# Side-chain changes in a nanobody against the KH-like domain of Der

An isoleucine in a surface loop, right beside an aspartate, is the most distinctive residue of this site on the KH-like domain of the GTPase Der from *Chlorobaculum tepidum*. The neighbouring strands present aromatic, aliphatic and basic side chains.

Target sequence: QKISTSNLNRFLQETLTMRHPATKSGKELKIKYMTQIDSDHPVFAFFCNDPELLENNFRRFLEKRLRESFDFAGIPITMRFLRK

Starting nanobody: EVQLVESGGGLVQPGGSLRLSCAASRFDAIGYYMYWVRQAPGKGLEWVSEIVLLIDRTKYPDSVKGRFTISRDNAKNTLYLQMNSLRPEDTAVYYCAARSLAKPPTYNPELFDYRGQGTLVTVSS

Predicted starting complex, target first:
């Protein structure tokens, strides 16, 4: 399944409104946009200010939201975070 | 400024092999689609390989599948194209190119973000 970049970024903005990433030492993870990379399974790239600020609980939250929003139950999902 | 510099071209007999190199500077290739494209005499640009380093995914058109292999070394500053079983129709100027993963995928070379100056491969007896 290929999800349009427009739909993915609408999902991203809605998700970030529901829960903001935690702030570390005055720095907040800012996820600017996302896209789906063509592959044999769902692969998503998230472009953010600093991938090292990503915490496991927020990563799990994003994954849960992806599965709920786009019906990926039981399907492996790959999520990668890139500095931009 | 981002720079892509190709090397390794030359004259080779049909059935032979060549390995092309693309030295990249001032950008992190992990965030890009990386390509090799070629332009045969009097023809337009044709893609011949693609790699997405982030997920180690490669793609090839049928014309070169099984003969060409795109790769990058462990240092991750150099992209390679291994070309085997070369044919006269593989004669072309070969370019490496890049397109941001933030953009939709394409094989239209006019939409690539960066392209090198090319290296000539001639396959002839």

The structures and binding effects described here may be plausible, but all are computed and none is measured. Residues are numbered sequentially along each chain, not by an antibody scheme. Each mutant is compared with the parent sequence, meaning the best design up to that point.

## Glutamate in place of Val52

With glutamate in place of Val52 in CDR2, predicted affinity falls sharply. The valine rests against the target's Ile37, whereas the mutant has no reliable binding pose. A charge is probably costly beside that hydrophobic side chain. Valine stays.

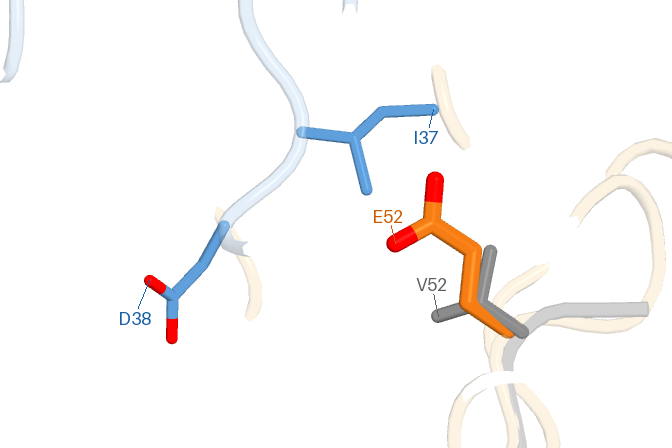
Glutamate in place of Val52, overlaid on the parent's pose near target Ile37 and Asp38, with the old side chain gray, the new one orange and target residues blue. Dashes in these pictures mark polar contacts in a single prediction; the text follows the consensus of the predictions, so the two can differ.

## Aspartate in place of Ser100

Aspartate in place of Ser100 in CDR3 is predicted to strengthen binding. The serine only grazes the target's Lys84, while the aspartate forms a salt bridge with it, which likely explains the gain. This mutant becomes the parent sequence.

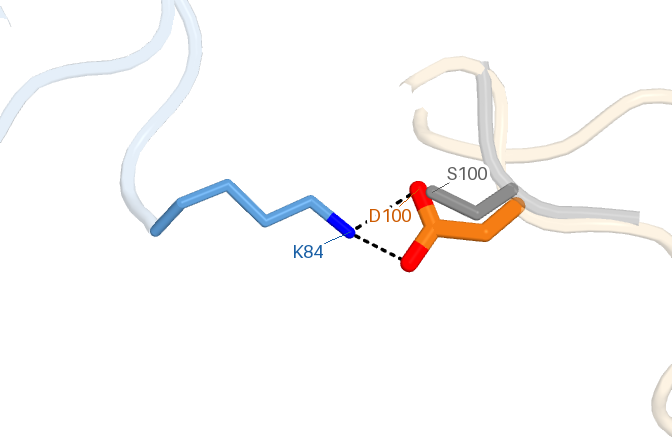
Aspartate in place of Ser100, with target Lys84.

## Valine in place of Ala102

Valine in place of Ala102 in CDR3 scores about level with the parent sequence. Both residues lie against the target's Tyr33 and Phe47, so the extra methyl groups find no new partner. Alanine is retained.

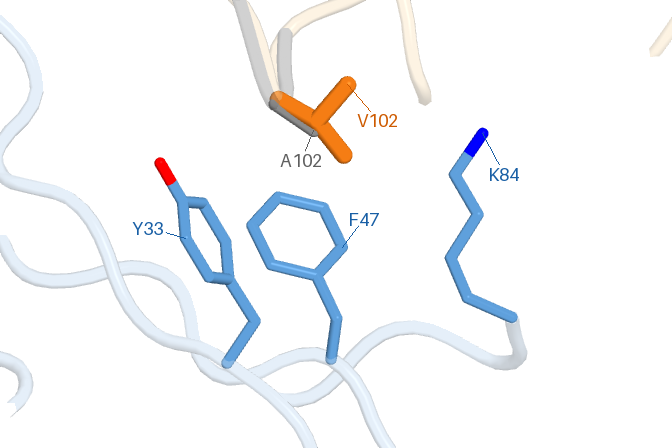
Valine in place of Ala102, with target Tyr33, Phe47 and Lys84.

## Tryptophan in place of Arg57

Predicted affinity rises with tryptophan in place of Arg57 in CDR2. Arginine donates a hydrogen bond to the backbone of target Asp38, while the indole instead lies against Asp38 and Ser39.

The neighbours shift too. The binder's own Tyr33 now touches target Ile37 and Asp38 and hydrogen-bonds to the Asp38 backbone. Binder Ile55 loses its contact with Ile37, and binder Lys59 loses its salt bridge with Asp38. The broad ring and the newly engaged tyrosine apparently outweigh those losses, and the change is carried forward.

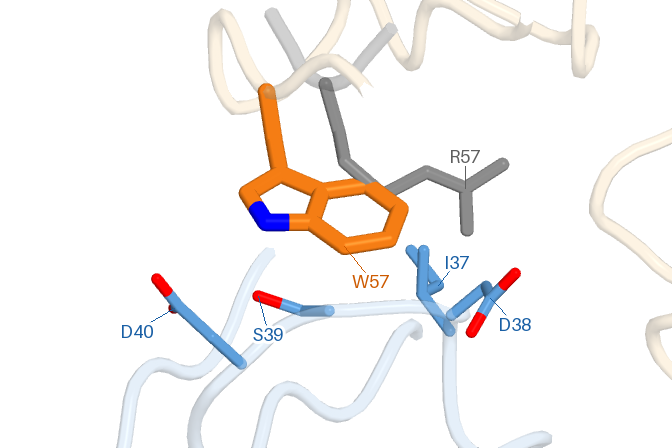
Tryptophan in place of Arg57, with the target loop from Ile37 to Asp40.

## Tyrosine in place of Ile55

A mutant with tyrosine in place of Ile55 in CDR2 is far less likely to bind, by the model. Isoleucine meets the target's Val43, and with tyrosine the complex cannot be placed with confidence. The long, rigid ring may not fit where a compact aliphatic group does. Isoleucine stays.

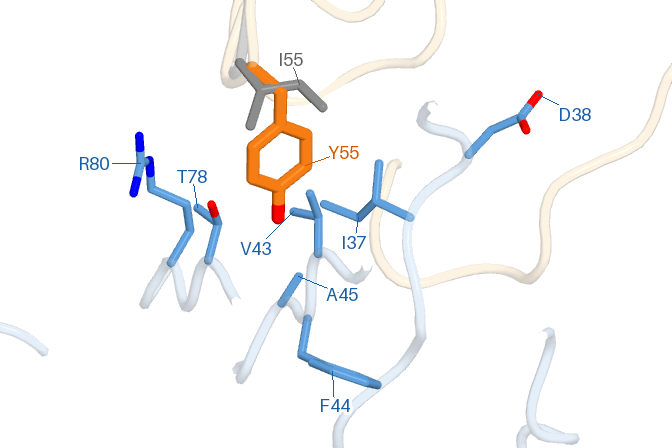
Tyrosine in place of Ile55, overlaid on the parent's pose, with target residues including Ile37, Val43 and Arg80.

## Methionine in place of Ala102

Methionine in place of Ala102 scores above the parent sequence. It keeps alanine's contacts with target Tyr33 and Phe47 and also reaches Lys84. A flexible, nonpolar chain can follow aromatic faces and lie along the hydrocarbon part of a lysine, so reach is the likely advantage. Methionine joins the parent sequence.

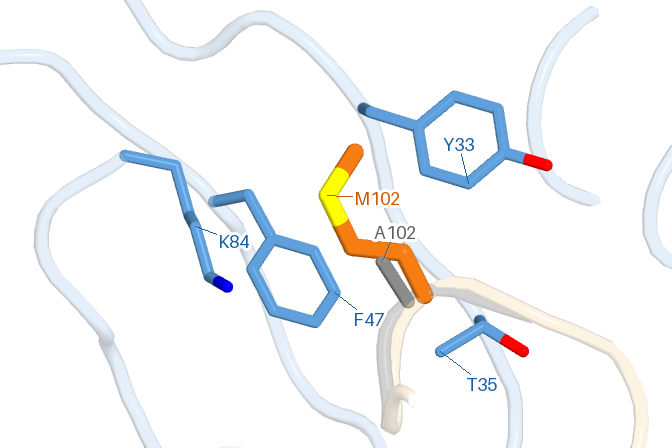
Methionine in place of Ala102, with target Tyr33, Thr35, Phe47 and Lys84.

## Asparagine in place of Met102

Asparagine in place of Met102 is predicted to weaken binding. It still touches the target's Tyr33 and Phe47 but loses Lys84. The amide is shorter than methionine and probably a poorer partner for the rings, so methionine is kept.

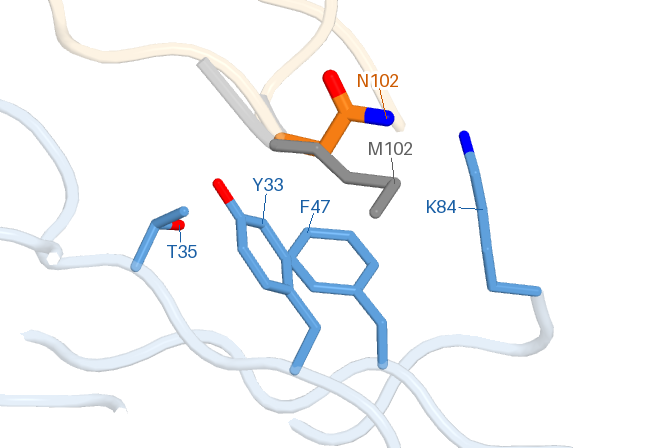
Asparagine in place of Met102, with target Tyr33, Thr35, Phe47 and Lys84.

## Phenylalanine in place of the binder's Tyr33

Phenylalanine in place of Tyr33 in the binder's CDR1 scores far below the parent sequence. The tyrosine sits against target Ile37 and Asp38 and hydrogen-bonds to the Asp38 backbone, while the mutant yields no dependable pose. Only the hydroxyl is removed, which suggests that its hydrogen bond helps anchor the binder on this loop. Tyrosine stays.

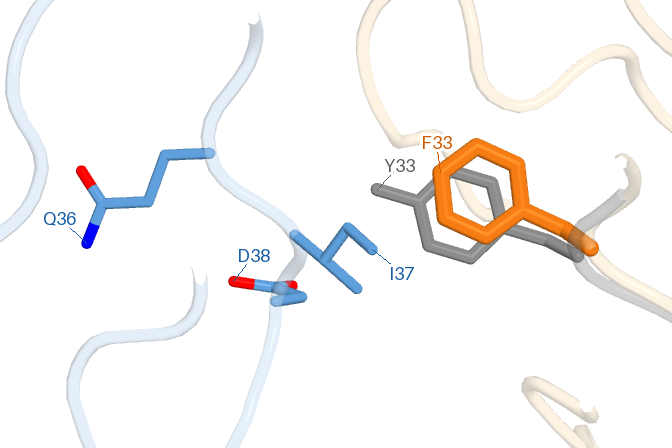
Phenylalanine in place of binder Tyr33, with target Gln36, Ile37 and Asp38.

## Isoleucine in place of Leu101

Predicted affinity is essentially unchanged with isoleucine in place of Leu101 in CDR3. The new residue keeps the contact with target Ile37 and adds one with Phe47. Elsewhere, binder Val52, Leu54 and Trp57 pick up target Asp38, Ile37 and Asp40 respectively, but binder Asp100 loses its salt bridge with Lys84. The gains and the loss may simply cancel. Leucine remains in the parent sequence.

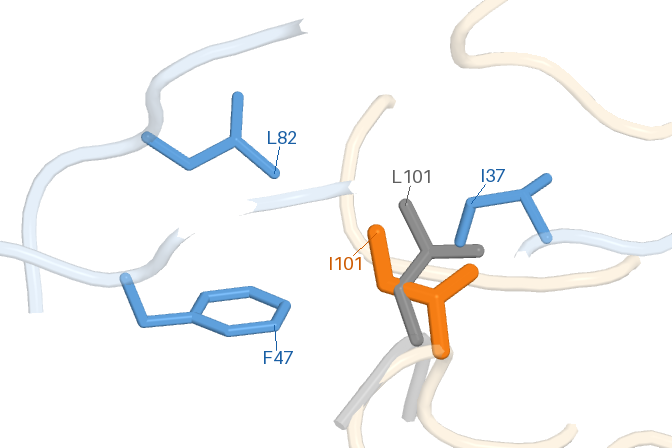
Isoleucine in place of Leu101, with target Ile37, Phe47 and Leu82.

## Histidine in place of Met102

With histidine in place of Met102, the nanobody is less likely to bind, by the model. The imidazole meets target Tyr33 and Phe47, but methionine's contact with Lys84 is gone. A rigid, polar ring seems unable to span all three, and the change is dropped.

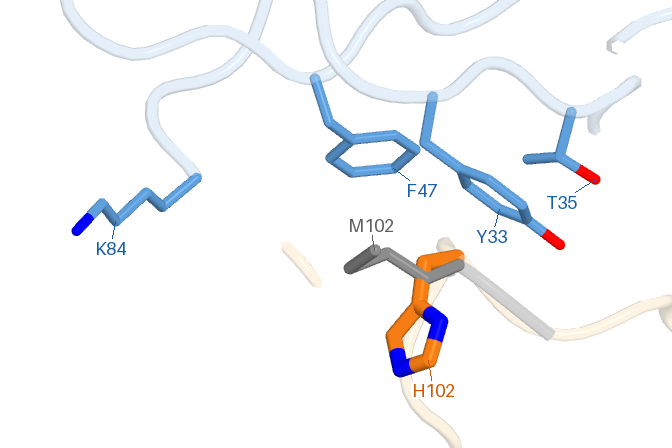
Histidine in place of Met102, with target Tyr33, Thr35, Phe47 and Lys84.

## Leucine in place of Trp57

Leucine in place of Trp57 is predicted to weaken binding greatly. Where tryptophan covers target Asp38 and Ser39, leucine hardly reaches them, and binder Tyr33 loses both its packing and its hydrogen bond with Asp38.

Binder Lys59 regains its salt bridge with Asp38 and bonds to that residue's backbone, while binder Glu50 no longer holds a negative charge close to it. Those shifts look favorable, so the result suggests that the two aromatic residues matter more here than charge pairing does. Tryptophan stays.

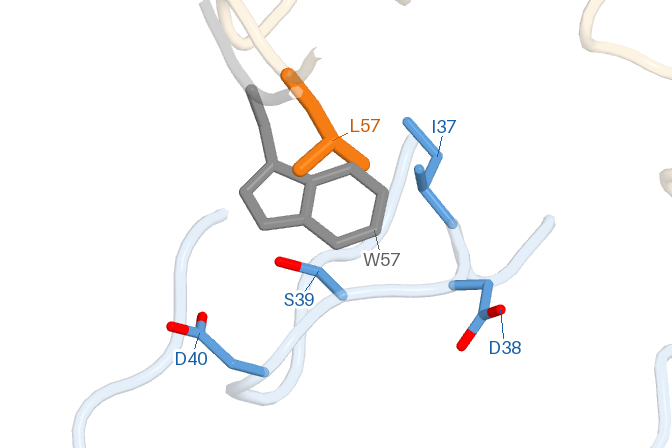
Leucine in place of Trp57, with the target loop from Ile37 to Asp40.

## Lysine in place of Ile55

Predicted affinity falls steeply with lysine in place of Ile55. The parent's isoleucine leans on target Val43, and the mutant has no trustworthy pose. Putting a charged amine against this nonpolar spot is the probable cost. The parent sequence stands.

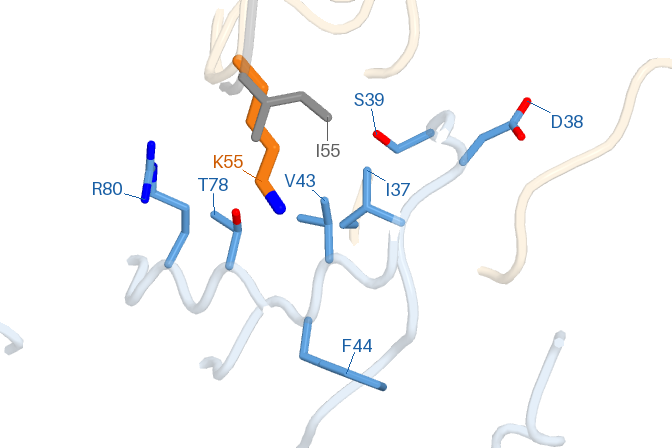
Lysine in place of Ile55, overlaid on the parent's pose, with target residues including Ile37, Val43 and Arg80.

## Glutamine in place of Pro105

Glutamine in place of Pro105 in CDR3 scores below the parent sequence. Proline touches target Lys2 and Asp38, while glutamine keeps only Asp38 and hydrogen-bonds to its backbone. Binder Tyr33 loses its own bond and packing there, so glutamine may be displacing a more useful partner. Relief of the close approach between binder Glu50 and Asp38 does not appear to compensate. Proline is kept.

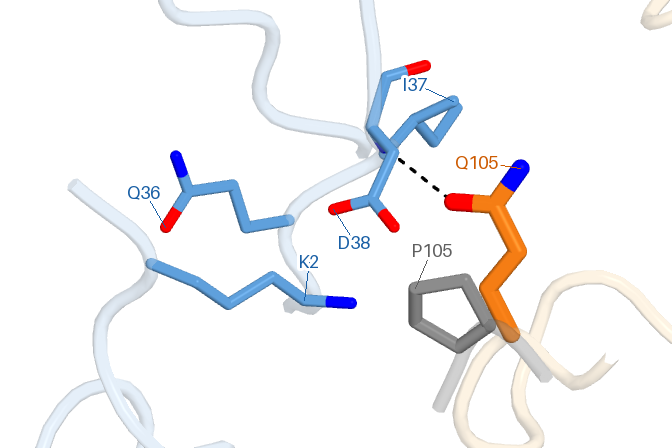
Glutamine in place of Pro105, with target Lys2, Gln36, Ile37 and Asp38.

## Glutamine in place of Leu101

Glutamine in place of Leu101 makes the nanobody much less likely to bind, by the model. Leucine presses against target Ile37, and no convincing complex emerges with glutamine. Since isoleucine is tolerated here, the position seems to need hydrophobic character more than one exact shape. Leucine stays.

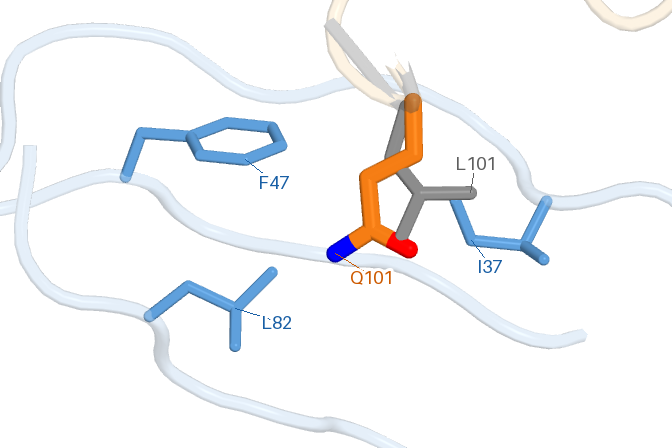
Glutamine in place of Leu101, overlaid on the parent's pose, with target Ile37, Phe47 and Leu82.

## Proline in place of Ile55

The mutant with proline in place of Ile55 scores far below the parent sequence. Its pose is too uncertain to show what becomes of isoleucine's contact with target Val43. Proline restricts the backbone and removes an amide hydrogen, so it may distort CDR2. The change is not kept.

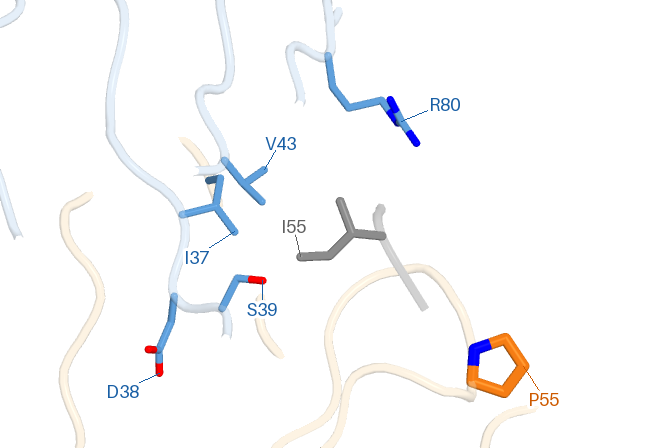
Proline in place of Ile55, overlaid on the parent's pose, with target residues including Ile37, Val43 and Arg80.

## Arginine in place of Leu54

Arginine in place of Leu54 in CDR2 is predicted to weaken binding severely. Leucine nestles against the target's Arg80 and Leu82, whereas the mutant cannot be positioned reliably. A plausible reason is that arginine spoils a nonpolar contact and brings a second positive charge next to Arg80. Leucine is retained.

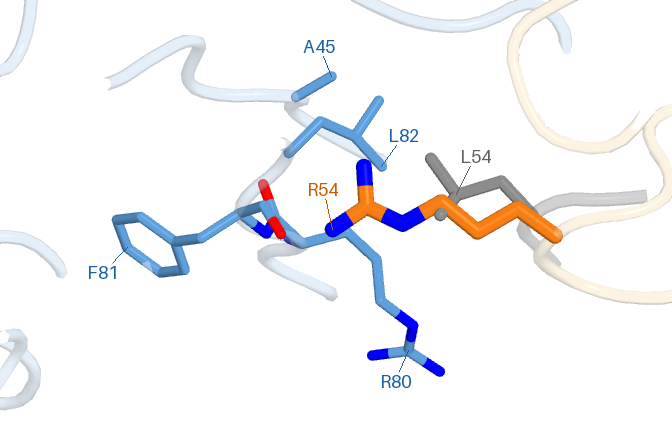
Arginine in place of Leu54, overlaid on the parent's pose, with target Ala45, Arg80, Phe81 and Leu82.

## Glycine in place of Met102

With glycine in place of Met102, predicted affinity falls. Methionine's packing against target Tyr33, Phe47 and Lys84 gives way to faint contact with Tyr33, Thr35 and Phe47. Removing the side chain presumably leaves this patch mostly uncovered, and methionine stays.

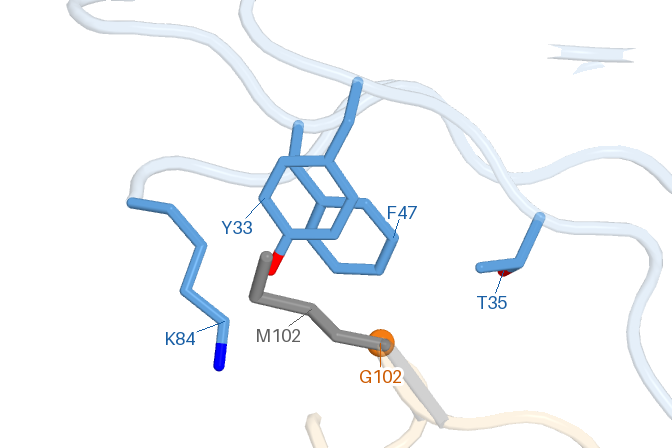
Glycine in place of Met102, with target Tyr33, Thr35, Phe47 and Lys84.

## What this target wants from a binder

The best design of the series carries tryptophan in place of Arg57, aspartate in place of Ser100 and methionine in place of Ala102. It scores far above the starting nanobody, although its interface is predicted with only moderate confidence.

Final sequence: EVQLVESGGGLVQPGGSLRLSCAASRFDAIGYYMYWVRQAPGKGLEWVSEIVLLIDWTKYPDSVKGRFTISRDNAKNTLYLQMNSLRPEDTAVYYCAARDLMKPPTYNPELFDYRGQGTLVTVSS

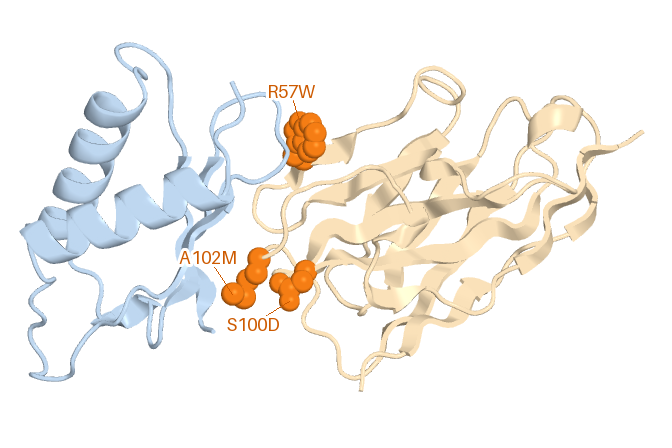
The whole final complex, with the target pale blue, the binder pale orange and the side chains that differ from the start as orange spheres.

On the target loop from Ile37 to Ser39, the predictions favor aromatic cover and a hydrogen bond to the backbone. That means tryptophan at binder position 57 and tyrosine, with its hydroxyl, at 33. Proline is preferred to glutamine at 105, where the amide may compete for the same backbone.

Around target Ile37, Val43 and Leu82, they favor aliphatic side chains on the binder: valine at 52, leucine at 54, isoleucine at 55, and leucine or isoleucine at 101. Near target Tyr33, Phe47 and Lys84, they favor a long, flexible, nonpolar residue at binder position 102, with aspartate at 100 to pair with the lysine.

By the same predictions, the binder should avoid charged or polar residues at those aliphatic positions, tyrosine or proline at 55, leucine at 57, phenylalanine at 33, and side chains at 102 that fall short of the target's Lys84.